Q: What chemical problem does this site on the TIGR04076 family protein pose for an antibody?

A: It mixes greasy and charged groups across helices and loops. A binder has to cover exposed hydrophobic side chains while leaving the nearby aspartates and arginines with either water or a polar partner.

Q: Here is the target: MSKCKITVLKTMFNKDLVDEYVEKERRKTLGPCDVFKEGQVFIADSVSGMPPGFCPWAWDDIYKVITAYYAGGNFGMWYEGGDHLIACCTDGTRPVVFKIEKLLE

And the starting antibody Fv: VH: QITLKESGPTLVKPTQTLTLTCSFSGFSLRFPFEAVGWIRQPPGKALEWLALIFYHVSKLHTTSLKTRLTISKDTSKNQVVLTMTNMDPVDTATYYCARIEILFPFIEMYLDIWGQGTTVTVSS VL: ELVLTQPPSVSAAPGQKVTISCSGSSSNFERKYVSWYQQLPGTAPKLLIYDNSKRPSGIPDRFSGSKSGTSATLGITGLQTGDEADYYCGTFEGSQFAIVFGGGTELTVL

Folding the sequences together gives this model.
């Protein structure tokens, strides 16, 4: 059973993009994503799939990294140490940034 | 027009497993993030959220009941199936399925079309 | 954990106006969007309002919604006896990835 650790590093709010592109009434109350909190940790495995409480939008966005790790891949040529990858969801106005690490069994 | 209908047993005994089917028409779970949810209402009490399922993601359990709940789909039949293990008299309720509308990216979710409900009594 | 509080009951005469409040217990409720559901006796709930104030097709404009700060309000004007129902507010709570409902408000038309 392959496992990944997913850590929420940042819940961002691109105010300049919100102020330009988001509907004016929504701008008054809009804030960073509230599905995730910074420092939150999830464990995903090749049997159970998406962990409970994970956003399905963000899961689709990072799934290519998850499946690469399950297949024995690594990202050492890109990231120092090769045991992690930094990814994000595709909500461009309120991105959530993750660290994804393969867990050794 | 969009309709949903719940079906399953109306009487179960304590410790038994409840299986409910939501059959729907007028839409299909074909597009990503199309979703169906389950809600229950004990007699004379408030609505209680149970679970949802998306087309492209198999399962999502969001309550303290998550160890007792399994949700699945059969998109060829336009059906969603809820299974709840170890039934207890406190689980006596009317069970609803409903179509979920989502304001992306997950800013809002609400239940736009509801089934008529099915009442399940748990008695010894 | 987010709790939505509604008055247990409200009443008014036919033709009058009533409001039903929904207040959230958490500090992030100010940024949330509220939906309202009508449940006529013996029937399934029905969506009345979404996105704080929008009406689905087929809902008459005498039903209105608003939200300010920590409170959301459902307004009903021109009350009819057919409006006797339970009314629920609901909102998406991201930390649980779930809809949270209020306790419901019983409307009586006297």
């Amino acid at each position: 059973m392959s496992k990944c650790k997913i850590t929420v590093l940042k819940t961002m709010f691109n105010k300049d993009l919100v102020d330009e592109y988001v509907e004016k009434e929504r701008r008054k109350t809009l804030g960073p994503c509230d599905v995730f909190k910074e420092g939150q940790v999830f464990i995903a495995d090749s049997v159970s799939g998406m962990p409970p409480g994970f956003c399905p939008w963000a899961w689709d966005d990072i799934y290519k990294v998850i499946t690469a790790y399950y297949a024995g891949g690594n990202f050492g040529m890109w990231y120092e140490g090769g045991d992690h990858l930094i990814a994000c969801c595709t909500d461009g106005t309120r991105p959530v940034v993750f660290k994804i690490e393969k867990l050794l069994e | 027009q969009i309709t949903l209908k719940e079906s399953g047993p109306t009487l179960v005994k304590p410790t038994q497993t409840l299986t409910l089917t939501c059959s729907f028409s007028g839409f299909s779970l074909r597009f990503p993030f199309e979703a169906v949810g389950w809600i229950r209402q004990p007699p004379g009490k408030a609505l209680e959220w149970l679970a949802l399922i998306f087309y492209h993601v198999s399962k999502l359990h969001t309550t303290s009941l998550k160890t007792r709940l399994t949700i699945s789909k059969d998109t060829s039949k336009n059906q969603v199936v809820l299974t709840m293990t170890n039934m207890d008299p406190v689980d006596t309720a009317t069970y609803y399925c409903a179509r979920i509308e989502i304001l992306f990216p997950f800013i809002e979710m609400y239940l736009d079309i509801w089934g008529q409900g099915t009442t399940v009594t748990v008695s010894s | 954990e987010l709790v939505l509080t509604q008055p247990p009951s409200v009443s008014a005469a036919p033709g009058q106006k009533v409001t039903i409040s929904c207040s959230g217990s958490s500090s992030n409720f100010e940024r949330k969007y509220v939906s309202w559901y009508q449940q006529l006796p013996g029937t399934a709930p029905k969506l009345l309002i979404y996105d704080n104030s929008k009406r689905p097709s087929g809902i008459p404009d005498r039903f209105s919604g608003s939200k300010s700060g920590t409170s959301a309000t459902l307004g009903i004007t021109g009350l009819q006896t057919g409006d006797e129902a339970d009314y629920y507010c609901g909102t998406f709570e991201g930390s649980q990835f779930a809809i949270v409902f209020g306790g419901g408000t019983e409307l009586t038309v006297l």

How should I read the comparisons?

A: Both the structures and the effects on binding are computed, not measured. Each mutant is made from and compared with the template, the best design so far. Numbering is sequential along each chain and follows no antibody scheme.

Q: Explain what light Gly94Glu does to binding.

A: It is predicted to impair binding. This CDR-L3 glycine only grazes target Asp34 and Val35, and with glutamate the binding arrangement becomes uncertain. Added bulk or repulsion from Asp34 could be responsible.

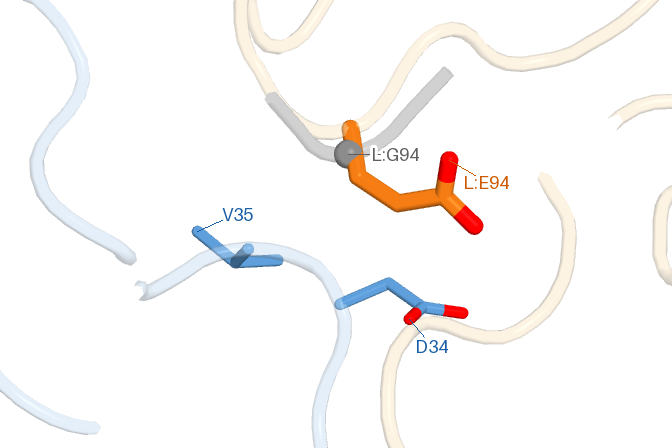
Light Gly94Glu, with the old side chain gray, the new one orange, and target Asp34 and Val35 blue. The close-ups each come from a single predicted structure, whose polar contacts are dashed; the description keeps to bonds found in a majority of the models.

Q: Does heavy Val57Trp + heavy Pro105Asp + light Arg31Asp make the binder less effective?

A: Yes, far less effective in the prediction. In the template, heavy Val57 meets target Met50, light Arg31 meets target Thr29 and Gly31, and heavy Pro105 rests against target Asp91 with a backbone hydrogen bond to target Arg94. The mutant cannot be placed reliably. An acid beside Asp91 is one suspect, but any of the mutations could contribute.

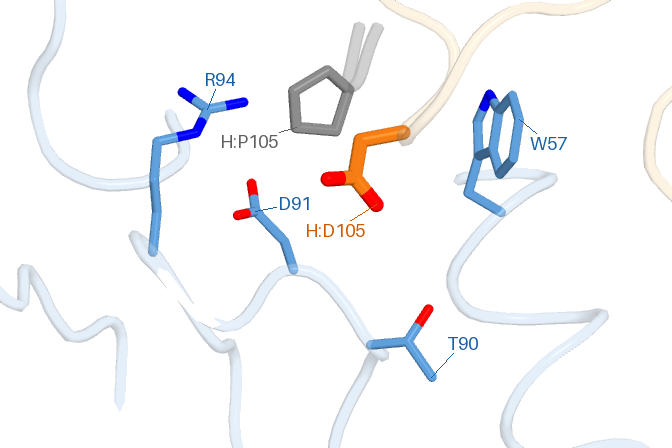
Heavy Pro105Asp with target Trp57, Thr90, Asp91 and Arg94.

Q: Does heavy Val57Leu improve binding?

A: No, predicted binding stays about the same, and the template keeps valine. Leucine gives up this CDR-H2 position's contact with target Met50 and finds no lasting replacement, so that contact seems dispensable.

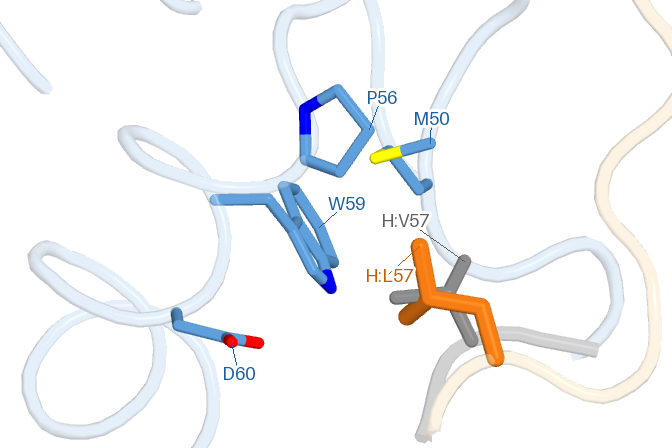
Heavy Val57Leu with target Met50, Pro56, Trp59 and Asp60.

Q: What does heavy Pro105Leu do?

A: It leaves modelled binding essentially unchanged and is not kept. From CDR-H3, leucine still touches target Asp91 and reaches Trp57, but the backbone bond to Arg94 goes. Heavy Phe104 also trades target Trp57 for Arg26, so gains and losses may cancel.

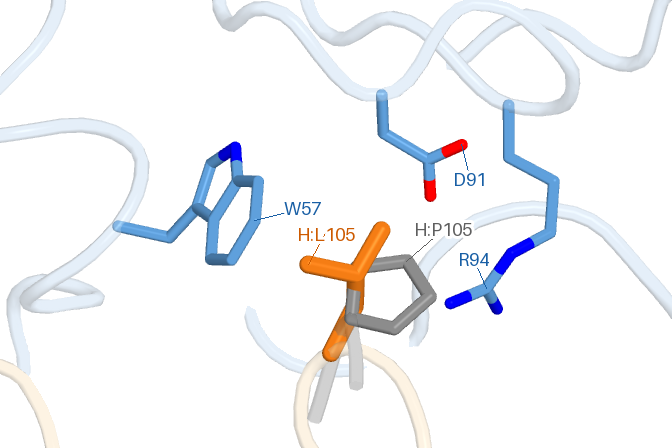
Heavy Pro105Leu with target Trp57, Asp91 and Arg94.

Q: Does heavy Pro105Phe + light Gly94Ser + light Ser95Lys weaken the binder?

A: No, it is predicted to be about equally effective, so the template stands. The phenylalanine contacts target Trp57 and Asp91 without the bond to Arg94. Light Ser94 touches target Val35 and hydrogen-bonds to the Asp34 backbone, while light position 95 loses its own bond there. Elsewhere, heavy Pro32 reaches target Asp60 and light Arg31 bonds to the backbone of target Pro32, but light Phe92 leaves target Val35.

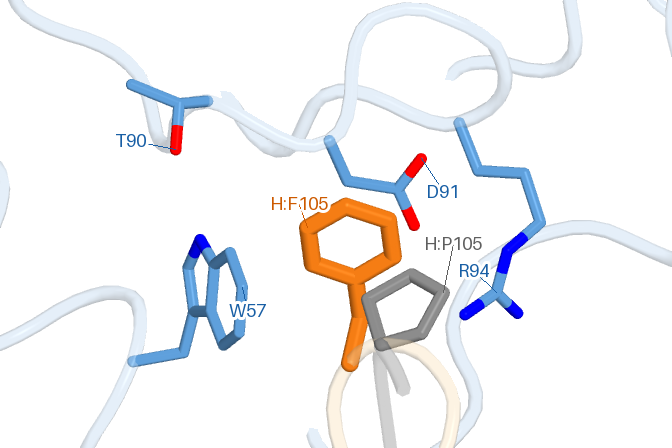
Heavy Pro105Phe with target Trp57, Thr90, Asp91 and Arg94.

Q: Does heavy Phe104Ile make it bind better?

A: No, it is predicted to bind far worse. Phe104 in CDR-H3 lies against target Trp57, and with isoleucine no dependable arrangement emerges. Both side chains are hydrophobic, which suggests that the ring's flat face or reach is what matters.

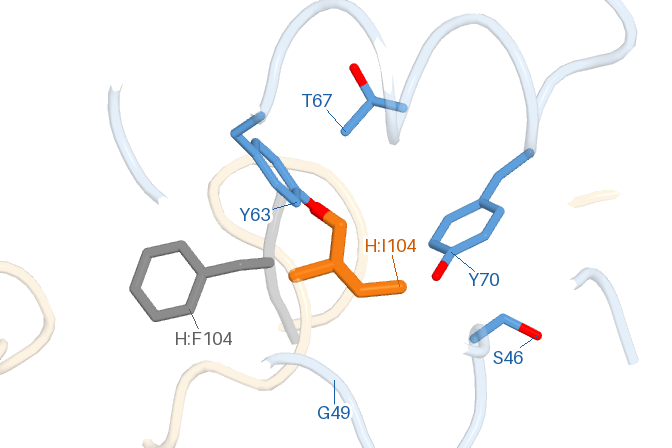
Heavy Phe104Ile, with the old binder overlaid on the new pose, and target Ser46, Gly49, Tyr63, Thr67 and Tyr70.

Q: Explain the effect of light Phe97Val.

A: It impairs predicted binding. This CDR-L3 ring spans target Val35 and Pro56. Valine is probably too short to cover both, though its own contacts are uncertain.

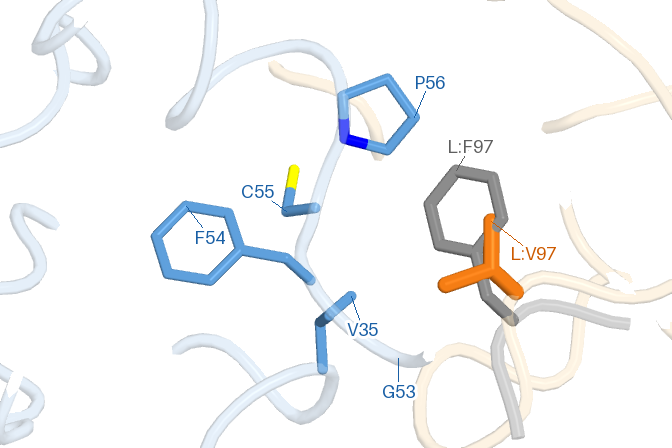
Light Phe97Val with target Val35, Gly53, Phe54, Cys55 and Pro56.

Q: Is the binder less effective with heavy Leu60Val + heavy Phe104Val + light Phe97Trp?

A: Yes, computed binding is far worse, with no trustworthy placement. Heavy Leu60 only brushes target Met50 and Phe54, whereas the two binder phenylalanines cover target Trp57, Val35 and Pro56. Losing the ring at heavy 104 could again explain the drop, so the light tryptophan cannot be judged separately.

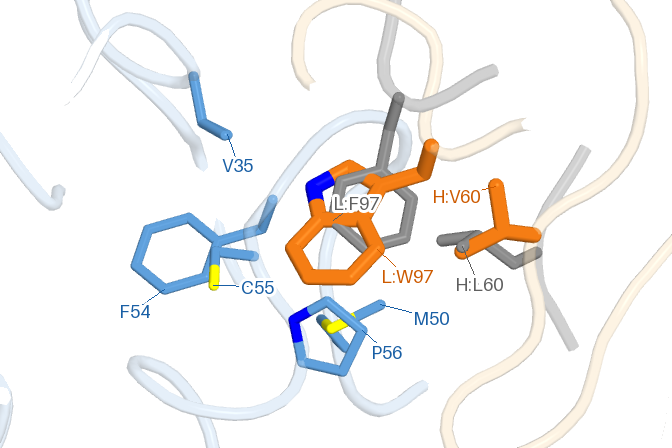
Light Phe97Trp and heavy Leu60Val with target Val35, Met50, Phe54, Cys55 and Pro56.

Q: Does heavy Phe54Val raise binding?

A: No, it stays about level in the prediction, and phenylalanine remains. Valine preserves this CDR-H2 contact with target Pro56, and heavy Leu60 settles against target Met50. A smaller hydrophobic group apparently suffices here.

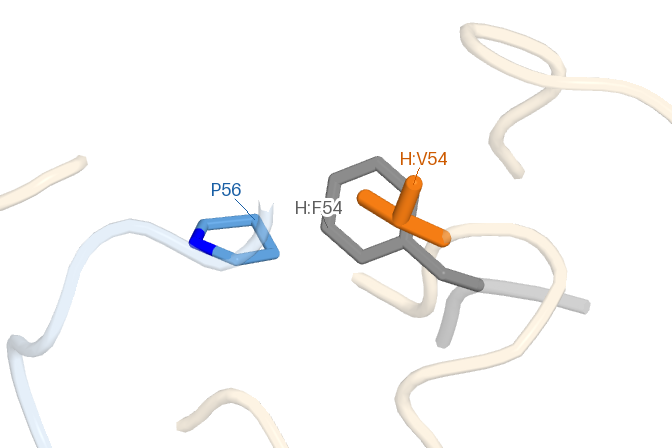
Heavy Phe54Val with target Pro56.

Q: What happens with light Gly94Ile?

A: Modelled binding is impaired, and the slight contact with target Asp34 and Val35 gives way to an uncertain fit. Since neutral isoleucine hurts as glutamate does, while serine passes in a combination, size or backbone freedom is a likelier issue than charge alone.

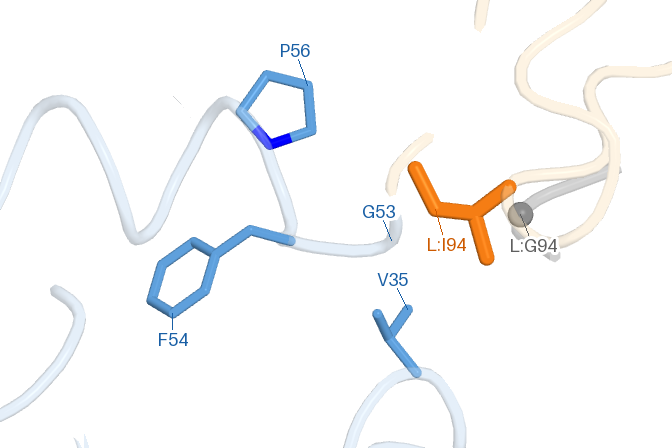
Light Gly94Ile, with the old binder overlaid on the new pose, and target Val35, Gly53, Phe54 and Pro56.

Q: Does heavy Phe54Arg render the binder less effective?

A: Yes, it is expected to be far less effective, and its position on the target is unclear. Phenylalanine and valine both offer target Pro56 a nonpolar surface. Arginine may instead force a charge into a place with little water.

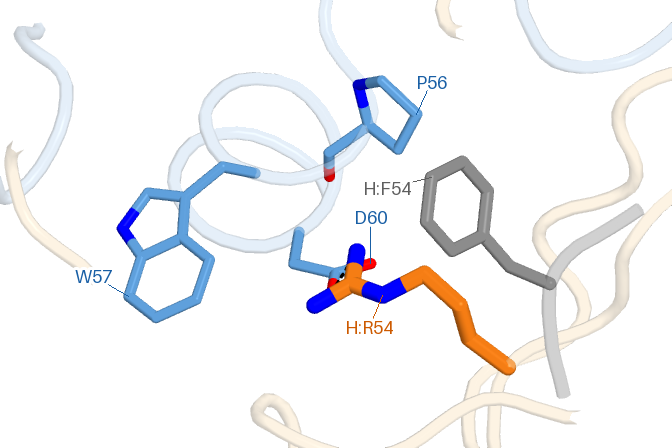
Heavy Phe54Arg with target Pro56, Trp57 and Asp60.

Q: Is binding better with heavy Phe54Asp + light Glu30His + light Arg31Glu?

A: No, it is predicted to be worse, and the new contacts are unresolved. In the template's CDR-L1, Glu30 skims target Thr29, and Arg31 lies against target Thr29 and Gly31. Another charge facing target Pro56 from heavy 54 is a plausible cause, but the light mutations may share the blame.

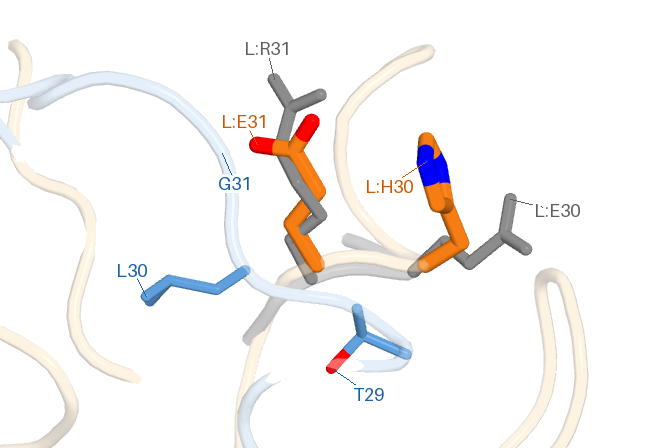
Light Arg31Glu and light Glu30His with target Thr29, Leu30 and Gly31.

Q: Explain what heavy Lys59Tyr + heavy Ile107Tyr + light Tyr33Gln does.

A: It leaves computed binding about unchanged and is not adopted. All three original residues make only glancing contacts. Heavy 59 moves from target Met50 to rest on Gly53, heavy 107 goes from skimming target Leu30 and Arg94 to covering Arg26 and Leu30, and light Gln33 hydrogen-bonds to target Thr29. These closer contacts do not explain the lack of gain.

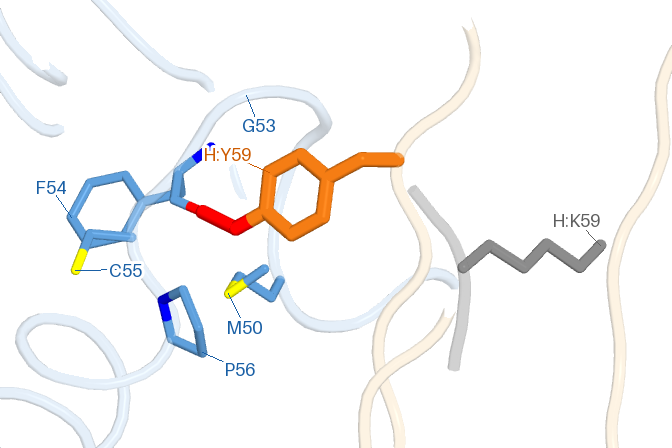
Heavy Lys59Tyr, with the old binder overlaid on the new pose, and target Met50, Gly53, Phe54, Cys55 and Pro56.

Q: Does light Phe92Asp weaken binding?

A: Yes, predicted binding is weaker, with no well-defined arrangement. This CDR-L3 phenylalanine covers target Val35. Aspartate is a poor partner for valine and may also be repelled by target Asp34.

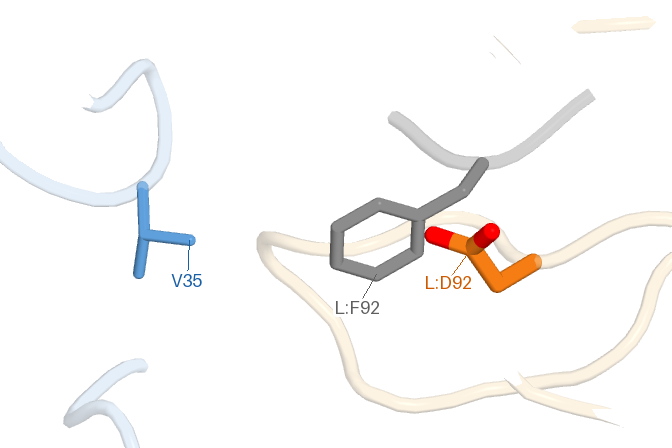
Light Phe92Asp with target Val35.

Q: Does light Arg31Tyr make it bind better?

A: Yes, predicted binding goes up greatly, and this mutant becomes the template. Tyrosine keeps the contact with target Gly31 but leaves Thr29. Light Tyr33 now covers that threonine and hydrogen-bonds to the backbone of target Arg26, while heavy Ile107 meets target Arg94. A flat ring suits the exposed backbone at a glycine and may help neighbouring residues settle.

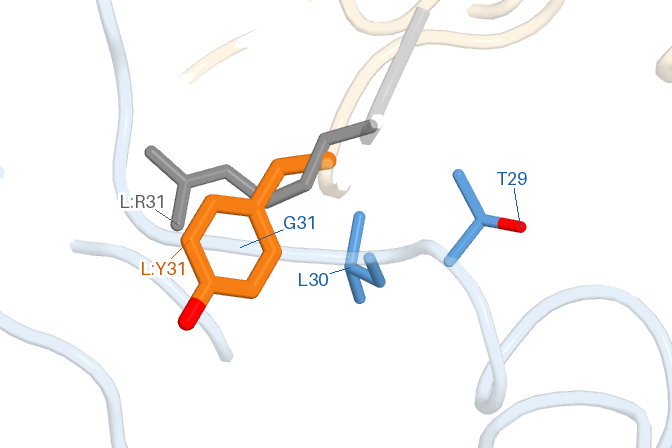
Light Arg31Tyr with target Thr29, Leu30 and Gly31.

Q: What does heavy His56Trp do to this template?

A: It leaves predicted binding about the same and is not kept. This CDR-H2 position exchanges a hydrogen bond to target Asp60 for contact with Pro56, and light Asp51 loses its packing against target Arg26. The trade appears roughly even.

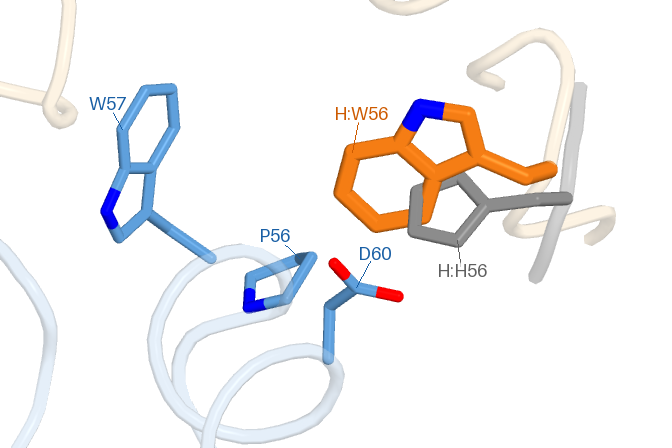
Heavy His56Trp with target Pro56, Trp57 and Asp60.

Q: Does heavy Phe106Tyr + light Phe92Arg + light Gly94Lys make the binder less effective?

A: Yes, far less effective as modelled, and the binder shifts. Heavy 106 leaves target Cys55, Pro56 and Trp57 for Arg26 and Leu30. Light 92 swaps target Val35 for a salt bridge to Asp34, while light 94 loses its backbone bond to that aspartate. Light Tyr31 leaves target Gly31, and heavy Ile107 moves from target Leu30 and Arg94 to Val35. Heavy Phe54 and His56 pick up target Met50 and Trp59, respectively. The new contacts apparently cannot repay the losses, though no single mutation can be blamed.

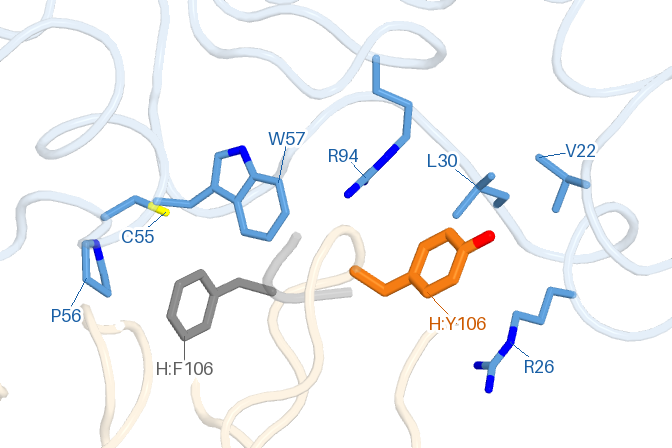
Heavy Phe106Tyr with target Arg26, Leu30, Cys55, Pro56 and Trp57.

Q: Does heavy His56Trp + heavy Pro105His + light Phe92Leu improve binding?

A: Yes, predicted binding goes up, and all three mutations enter the template. Heavy His105 keeps proline's contacts with target Trp57 and Asp91 and its backbone bond to Arg94. It also touches target Cys89 and Thr90, hydrogen-bonding to Thr90 and the Asp91 backbone. Heavy Phe54, Phe104 and Phe106 gain target Trp57, Thr90 and Val35, respectively. Meanwhile, heavy Trp56 loses the bond to target Asp60 and has no stable partner, and light Leu92 leaves target Val35 and only grazes Asp34. Histidine's polar ring could explain the gain, but no mutant isolates it.

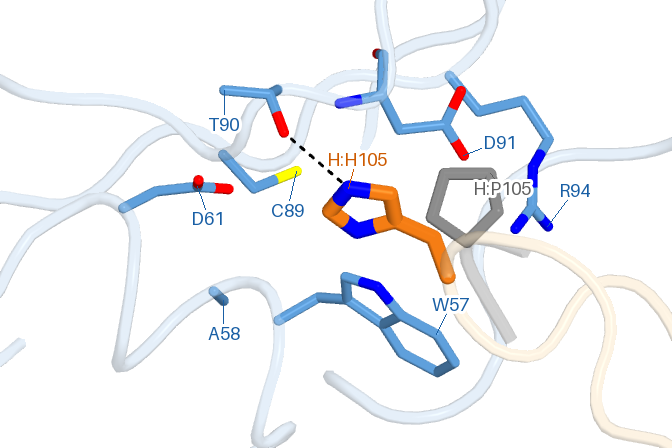
Heavy Pro105His with target Trp57, Cys89, Thr90, Asp91 and Arg94.

Q: Which design is best overall?

A: The one carrying light Arg31Tyr + heavy His56Trp + heavy Pro105His + light Phe92Leu. It is predicted to bind far better than the start, with moderate confidence in its interface.

Its sequences are: VH: QITLKESGPTLVKPTQTLTLTCSFSGFSLRFPFEAVGWIRQPPGKALEWLALIFYWVSKLHTTSLKTRLTISKDTSKNQVVLTMTNMDPVDTATYYCARIEILFHFIEMYLDIWGQGTTVTVSS VL: ELVLTQPPSVSAAPGQKVTISCSGSSSNFEYKYVSWYQQLPGTAPKLLIYDNSKRPSGIPDRFSGSKSGTSATLGITGLQTGDEADYYCGTLEGSQFAIVFGGGTELTVL

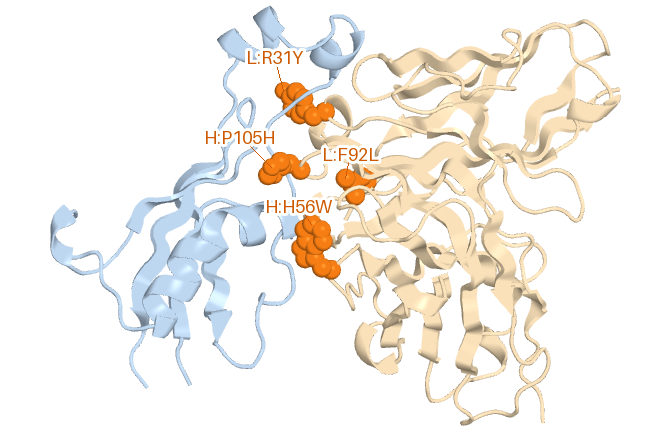
The final complex, with the target pale blue, the binder pale orange and the side chains that differ from the start as orange spheres.

Q: What does this target want from a binder?

A: The predictions favor aromatic cover over target Val35, Cys55, Pro56 and Trp57, supplied by heavy Phe104, heavy Phe106 and light Phe97. Single mutations support the need for a ring at heavy 104 and light 97, while heavy 54 seems only to need a nonpolar side chain.

Around that core, they favor tyrosine at light 31 against target Gly31, the clearest single gain, and a small residue at light 94. Histidine at heavy 105 suits target Thr90 and Asp91, though its support comes from a combination. Salt bridges complete the modelled interface, joining light Lys32 to target Asp34, and heavy Glu108 and light Asp51 to target Arg26.

They disfavor charge at heavy 54, an acid at light 92, bulk at light 94, and small branched replacements for the rings at heavy 104 and light 97. Extra contacts at the edge offer no assured gain, especially when the hydrophobic core loses its cover.